# Designing a minibinder against a DsrE-like protein from Zymobacter

Target sequence, which may be one domain of the protein: MAATSLLITLNHAPHGSAWAREGLEVALVAASLDQSVTLLLAGDGVFVALRGQEAGPLGQKGTLRMLEGLEMYDIGPIQVDKASLKARGLSSDHLIEGCVMCDARALLSRHANILVF

Starting binder, 78 residues: HFRPLSREEAIVRIIMQYYRMRKAGADRASLEFLFNFIREQLKKASPEEVEEIFDEVREELKDEDEEELEEVLEALLA

Predicted starting complex, target first:
């Protein structure tokens, strides 16, 4: 019954659209209002957590700083779909600190409240 | 480095995100969750706080369609 926990899944890369930034904003703000939040990166969303990537005009830097802010609000380790990461030739070594690899399907099945970005 | 948001600041921002997501055509379940979440937050606020929140949202979104925004704000209080 994890009905009060909110899962926010990011499925878009930080470049080319605002969806990743919008999802991170919702996560940050909901957590600041005492909502329990879990953040999942799946599909192209795994690029949101790449270490050392230079920001585009809209800002990979801004996205990365928002991820660091999520730790401030006690959003737990960022969940990164292992299959999505492997399909893109990436490993945990490419990700910022604070990430854990997960099975996105299992995580999605355990949450009643899911927002998709 | 982020600083903690005040409750009022957070509510202003989540209303703005709801509005943007609504305009962008986000899925119905996501919009329904945020709508209800915001209504719950507003119910905990005094009428004076709600007015301050809405005034700030209007200022932040002053370049948006005023009629559309007012419909959203009205629905959040209904």
């Amino acid at each position: 019954m994890a009905a009060t926990s909110l899962l926010i899944t990011l499925n878009h890369a930080p470049h080319g659209s605002a969806w990743a930034r919008e999802g991170l904003e919702v996560a940050l703000v909901a957590a600041s209002l005492d909502q329990s939040v879990t953040l999942l990166l799946a599909g192209d969303g795994v690029f949101v957590a790449l270490r050392g990537q230079e920001a585009g005009p809209l800002g990979q830097k801004g996205t990365l700083r928002m991820l660091e802010g999520l730790e401030m609000y006690d959003i737990g380790p960022i969940q990164v779909d292992k299959a999505s990461l492997k399909a893109r030739g990436l490993s945990s070594d490419h990700l910022i600190e604070g990430c854990v690899m997960c099975d996105a399907r299992a995580l999605l099945s355990r949450h009643a409240n899911i927002l998709v970005f | 480095h982020f600083r903690p948001l005040s409750r009022e600041e957070a509510i202003v921002r989540i209303i703005m995100q709801y509005y943007r997501m609504r305009k962008a055509g986000a899925d119905r379940a996501s919009l329904e969750f945020l709508f209800n979440f915001i209504r719950e937050q507003l119910k905990k606020a005094s009428p004076e706080e709600v007015e301050e929140i809405f005034d700030e949202v209007r200022e932040e979104l002053k370049d948006e369609d005023e009629e559309e925004l007012e419909e959203v704000l009205e629905a959040l209080l209904a």

The target site has a helical part, including W19, E22, E25, V26, V29, A30, L33, M72 and Y73. Strands contribute L6 and N113 to F117, and a loop adds Q35. The binder meets this surface with its N-terminal loop and first two helices.

All structures and binding effects here are model predictions, and experiments might show something different. Each variant is built on the best design so far and compared with it.

## A10Y

Can A10, in the binder's first helix, grow into a tyrosine? The predicted effect is strongly negative. The alanine rests against target L33, while with tyrosine the model cannot place the binder reliably. There is probably too little room for a ring.

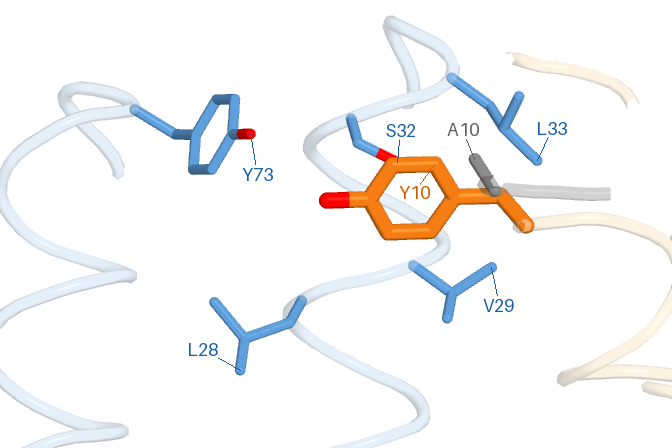
A10Y near target V29, S32 and L33, with the old side chain in gray, the new one in orange and target residues in blue. Dashes in these pictures mark polar contacts in a single prediction; the text follows the consensus of the predictions, so the two can differ.

## F2P/S30N

What follows from a proline in the N-terminal loop and an asparagine in the second helix? Predicted binding improves, and both mutations are carried forward. F2 lies across target L28, R65, G69 and M72, of which proline keeps only M72. S30 merely grazes the target strand, whereas N30 leans on L115 and hydrogen-bonds to the V116 backbone. Its longer reach may suit this strand, but either mutation could account for the gain.

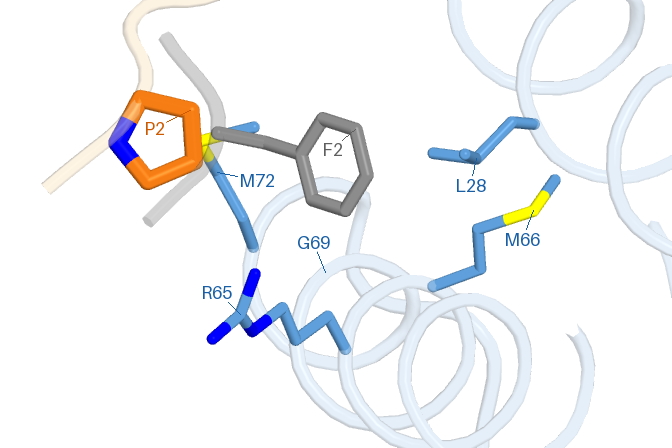
F2P with target L28, R65, G69 and M72.

## R7E/Q41R

How does the binder respond to a reversed charge in its first helix and a new charge in its second? The variant scores below the best design so far. Position 7 only brushes target L33, before and after. Q41 sits against that leucine, but R41 scarcely reaches it or target Q35. Looser packing may contribute, though the charge reversal could also matter.

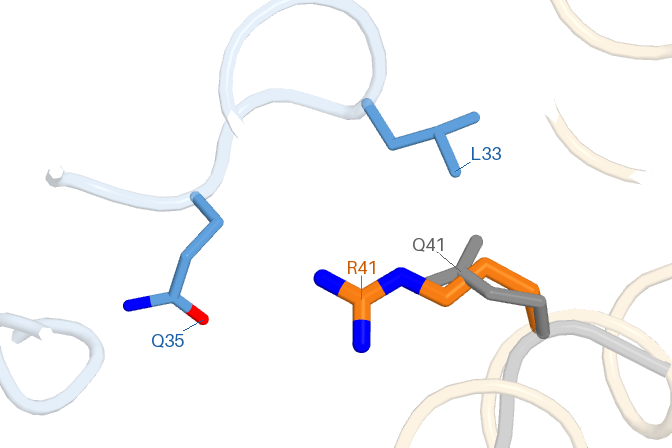
Q41R beside target L33 and Q35.

## M21L

Does it matter whether position 21, in the first helix, is methionine or leucine? Predicted affinity rises sharply with leucine, which joins P2 and N30 in the best design so far. Methionine touches target F117, and leucine adds W19 and E22. The branched, less flexible side chain seems to fit better between the aromatic rings. The gain comes even though binder R13 loses its salt bridge to target E25.

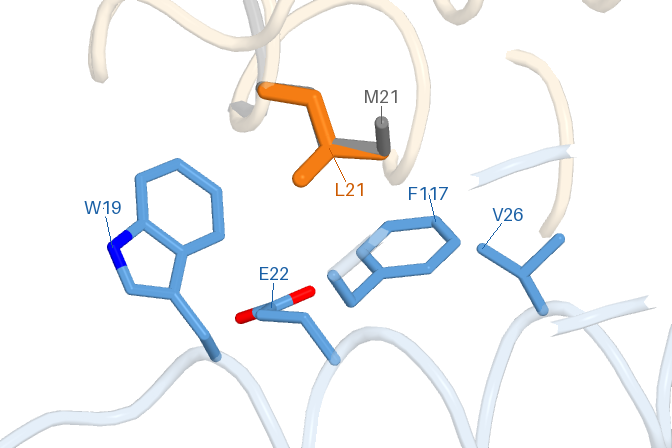
M21L among target W19, E22, V26 and F117.

## F33Y/F37L

What if the second helix has F33 changed to tyrosine and F37 to leucine? The calculation strongly disfavors the pair. Y33 retains the contacts with target L6, N113 and L115 and adds a hydrogen bond to Q35. L37 keeps target Q35 but loses A30 and L33. Binder I11 also leaves target L33 as binder I14 meets it. The lost packing at 37 is a likely cause, although this variant alone cannot show that.

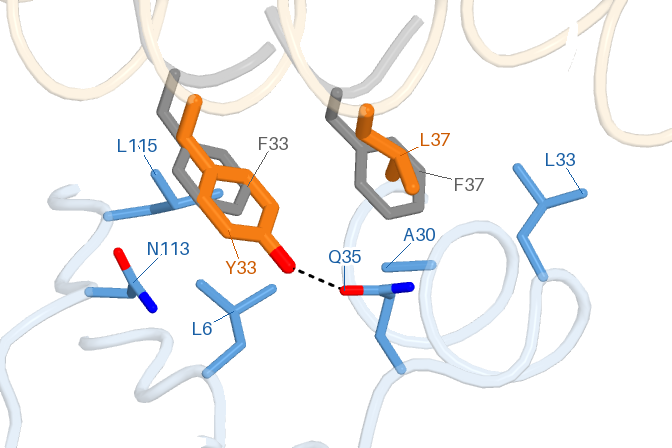
F33Y/F37L with target L6, A30, L33, Q35 and L115.

## F33Y

What does the tyrosine do by itself? Predicted binding is essentially unchanged, and F33 stays. Either ring lies against target L6, N113 and L115. The hydroxyl's bond to target Q35 brings no clear benefit, perhaps because it only replaces bonds to water, and neither does a new contact between binder P2 and target E68.

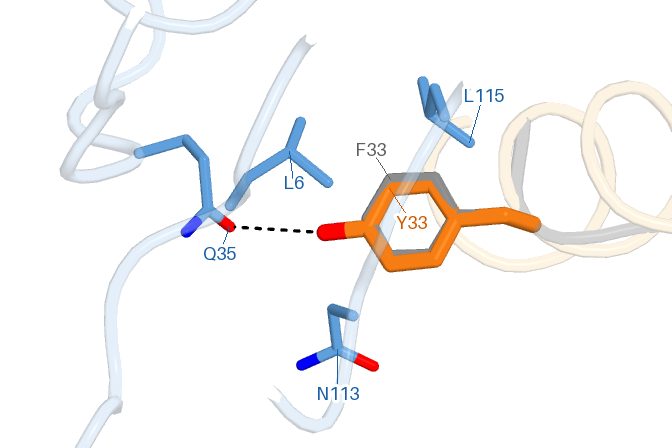
F33Y near target L6, Q35, N113 and L115.

## F37L

And the leucine by itself? Predicted affinity falls steeply, enough to explain the result for F33Y/F37L. Phenylalanine spans target A30, L33 and Q35, while leucine reaches only Q35, and binder I11 again parts from target L33. Leucine is hydrophobic too, but apparently lacks the breadth to cover this patch.

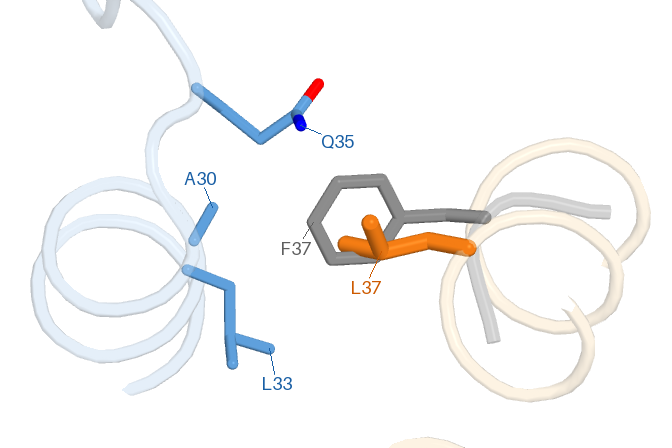
F37L facing target A30, L33 and Q35.

## D27P/F33Y

What happens when F33Y is paired with a proline in the loop between the first two helices? The variant scores about level with the best design so far and is not adopted. Aspartate and proline at 27 both just skim target V116, and Y33 again adds its hydrogen bond to target Q35. Since F33Y alone is neutral, the proline appears to be tolerated too.

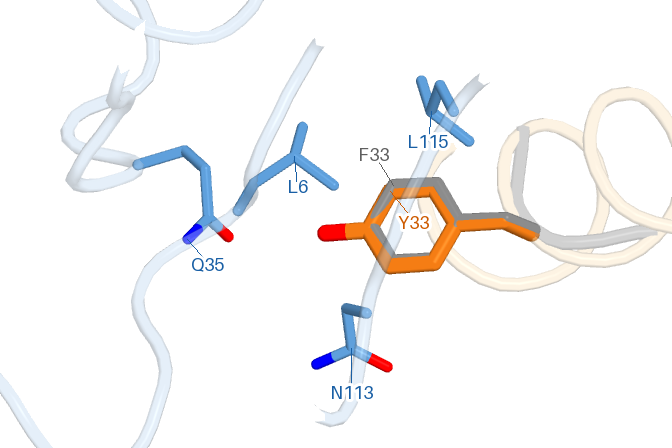
F33Y, from the D27P/F33Y variant, with target L6, Q35, N113 and L115.

## R7K/Q41N

How do lysine at 7 and asparagine at 41, both conservative swaps, fare together? The predicted effect is about neutral, so neither is kept. Where R7 only grazes target L33, K7 hydrogen-bonds to the target's S32 backbone and forms a salt bridge with its D34. N41 preserves the contact with target L33, and binder P2 picks up target E68. The new polar bonds may be too exposed to water to add much.

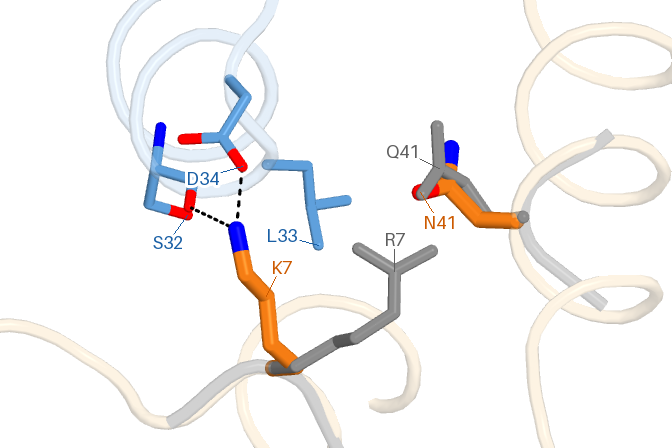
R7K/Q41N around target S32, L33 and D34.

## I14V/F37W

Can a smaller side chain in the first helix be combined with a larger ring in the second? The variant scores far below the best design so far. V14 still touches target V29, as I14 does. W37 keeps target A30 and L33 but trades Q35 for V29. Binder R7 settles against target L33, and binder Q17 bonds to the target's E22 backbone. The contacts do not readily explain the drop, and either mutation could be responsible.

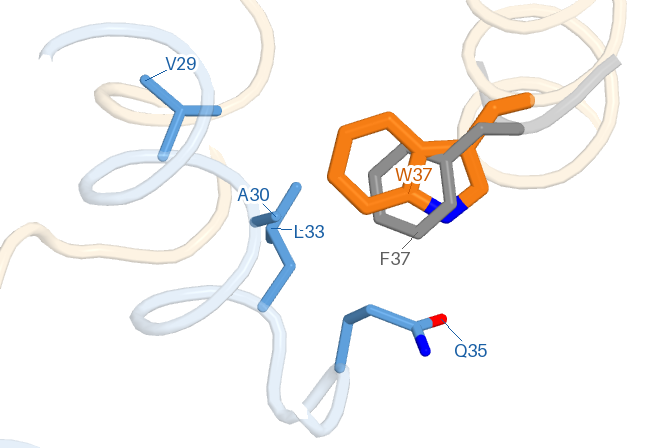
F37W with target V29, A30, L33 and Q35.

## I14F/Q41I

What about a ring at 14 and a branched hydrophobic residue at 41? Predicted binding is greatly reduced. F14 extends from target V29 to V26, A30 and L33, and binder R13 regains its salt bridge to target E25. However, binder F37 loses target A30, binder I11 loses target L33, and I41 only brushes that leucine. The ring may be displacing well-placed neighbors, though its effect cannot be separated from that of Q41I.

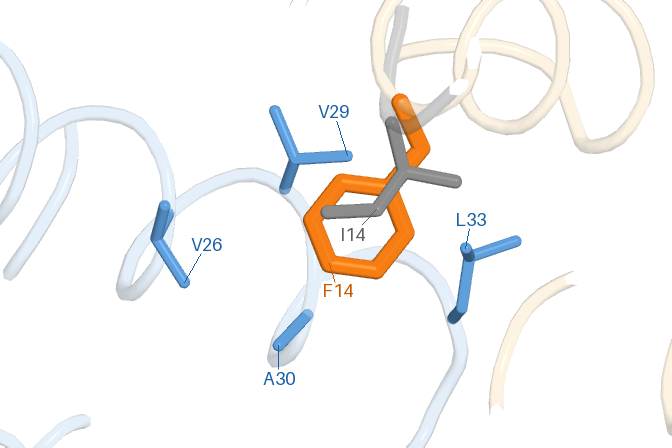
I14F against target V26, V29, A30 and L33.

## Q17W/L21H

How does the first helix fare with tryptophan at 17 and histidine at 21? The predicted effect is negative and large. Q17 lies along target E25, V26 and V29, whereas W17 touches V26 and F117. H21 gives up leucine's packing with target W19, E22 and F117 for a hydrogen bond to E22. Binder A26 also loses target W19, and binder F37 loses target A30. A polar ring probably suits the aromatic patch poorly, and the bulky tryptophan may add to the cost.

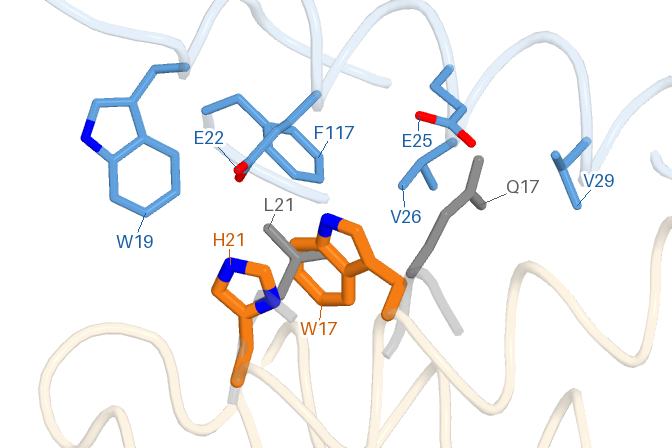
Q17W/L21H among target W19, E22, V26, V29 and F117.

## P2M/D27S

What is the effect of two loop mutations, methionine at 2 and serine at 27? Predicted affinity falls. M2 keeps proline's contact with target M72 and adds G69, while S27 loses aspartate's faint touch on target V116. These small shifts say little about the decline. Both loops may become more flexible, but that is conjecture.

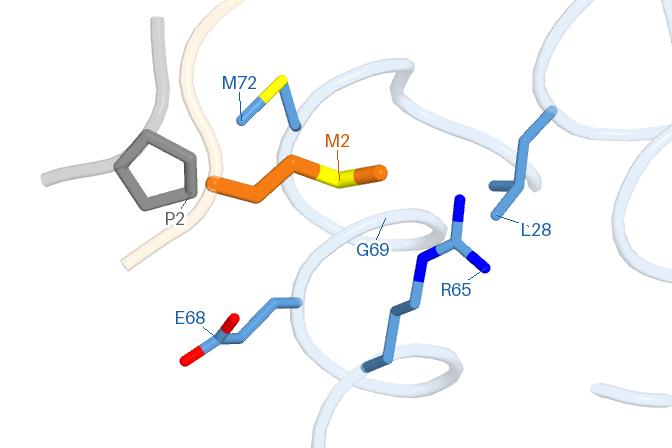
P2M near target E68, G69 and M72.

## Q17R/F37L

What results when arginine at 17 accompanies leucine at 37? This pair is heavily disfavored by the calculation. R17 leaves target V26 and V29, stays against E25 and forms a salt bridge with E22, while binder R13 pairs with target E25. L37 touches target L33 and Q35 but misses A30, and binder I11 again loses target L33. F37L is very costly alone, and the salt bridges evidently do not make up for it.

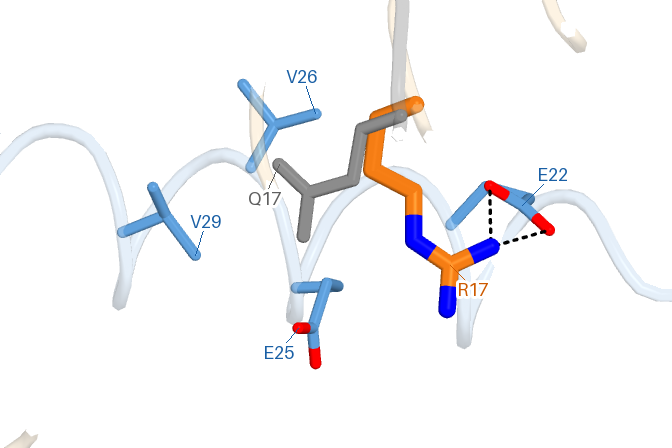
Q17R with target E22, E25, V26 and V29.

## Q17R/L21F

How does the same arginine do alongside phenylalanine at 21? Predicted binding is reduced. R17 again trades target V26 and V29 for a salt bridge to E22. F21 keeps leucine's partners and adds target V26, which binder I14 now reaches too, but binder A26 loses target W19. The ring may crowd this corner, or glutamine's packing may be worth more than the salt bridge.

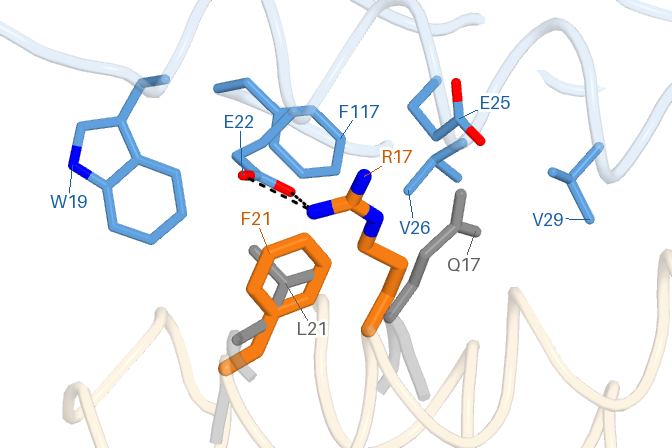
Q17R/L21F beside target W19, E22, E25, V26 and F117.

## R13K/N30S

What if R13 in the first helix becomes lysine and position 30 returns to serine? The variant scores below the best design so far. K13 touches target V29 just as arginine does. S30 still bonds to the target's V116 backbone but no longer rests on L115, which binder L34 now contacts. Binder L21 also loses target E22. As with F2P/S30N, the asparagine version does better, suggesting that its packing helps, though neither comparison isolates it.

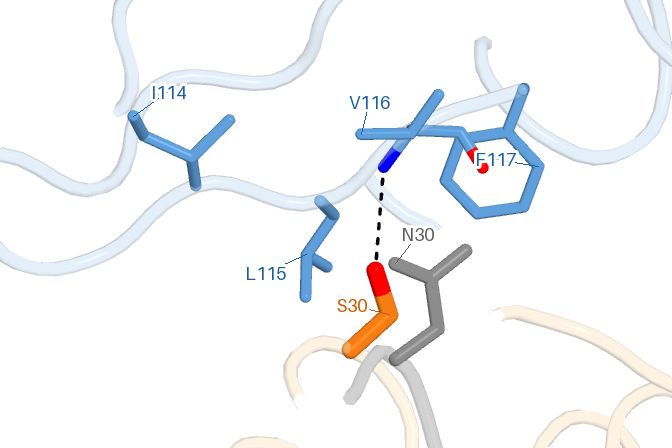
N30S along target I114, L115, V116 and F117.

## R7Y/N30Y

What do tyrosines at both 7 and 30 do? Predicted affinity drops a long way. The model finds no dependable binding arrangement, so no new contacts can be set against R7's light touch on target L33 or N30's hold on the target strand. A ring may be too large so close to that strand's backbone, but Y7 could also be responsible.

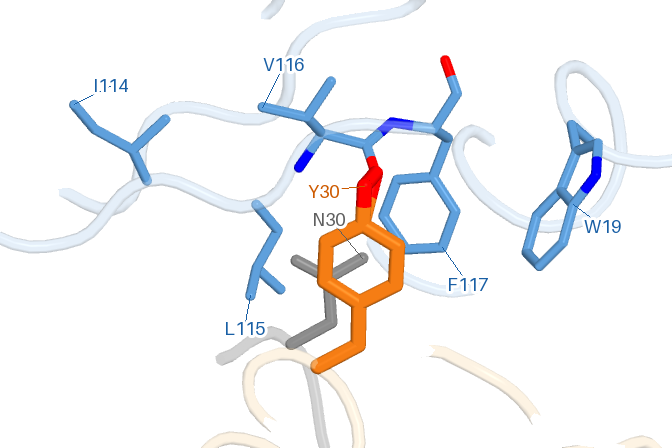
N30Y near target W19, L115, V116 and F117.

## D63G

Does replacing D63, in a later loop, with glycine make a difference? Predicted binding stays about the same, and the mutation is not kept. Neither residue makes a lasting contact with the target, which probably explains why removing the charge matters so little.

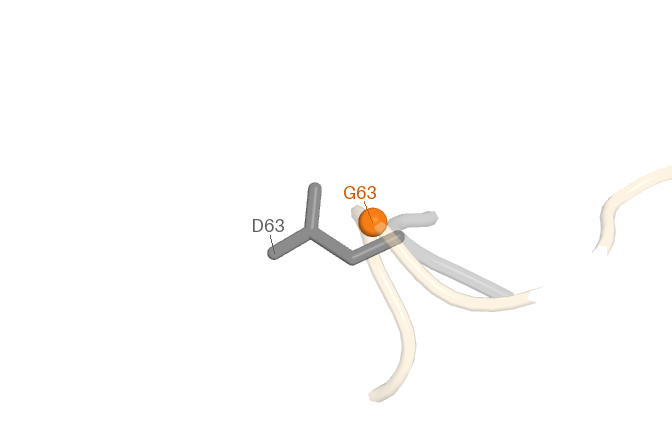
D63G, with no target residue close enough to be drawn.

## What this target wants from a binder

The best design overall carries F2P, M21L and S30N. It scores far above the starting binder, and its interface is predicted with confidence.

Its sequence: HPRPLSREEAIVRIIMQYYRLRKAGADRANLEFLFNFIREQLKKASPEEVEEIFDEVREELKDEDEEELEEVLEALLA

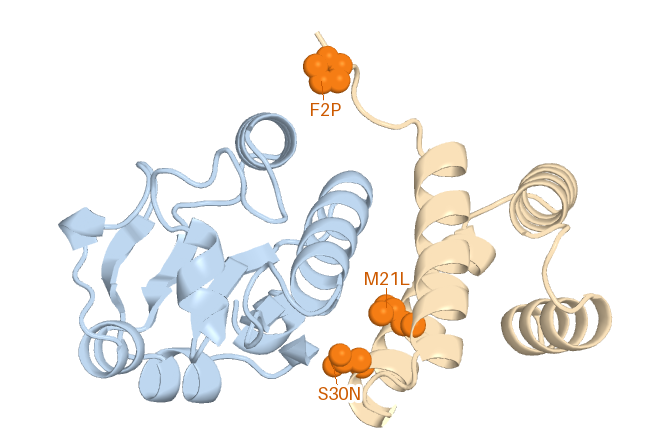
The whole final complex, with the target in pale blue, the binder in pale orange and side chains that differ from the start as orange spheres.

The predictions favor closely fitted hydrophobic side chains. The clearest cases are leucine at binder position 21, against target W19, E22 and F117, and phenylalanine at 37, across target A30, L33 and Q35. Position 10 appears to need a small side chain next to target L33. Position 33 takes phenylalanine or tyrosine against target L6, N113 and L115.

Paired mutations give less certain support for asparagine at binder position 30, bonded to the target's V116 backbone, and proline at 2, beside target M72. They also suggest keeping binder I14 and Q17 along the target helix that bears V29, and an amide at 41 near target L33. Binder P4, L5 and I11 contact target M72, Y73 and L33 respectively, but are never varied.

The calculation argues against tyrosine at 10 and leucine at 37, and more tentatively against larger rings at 14, 17, 21, 30 and 37. Extra salt bridges and hydrogen bonds bring no reliable predicted gain, so they are a poor reason to give up packing that already fits.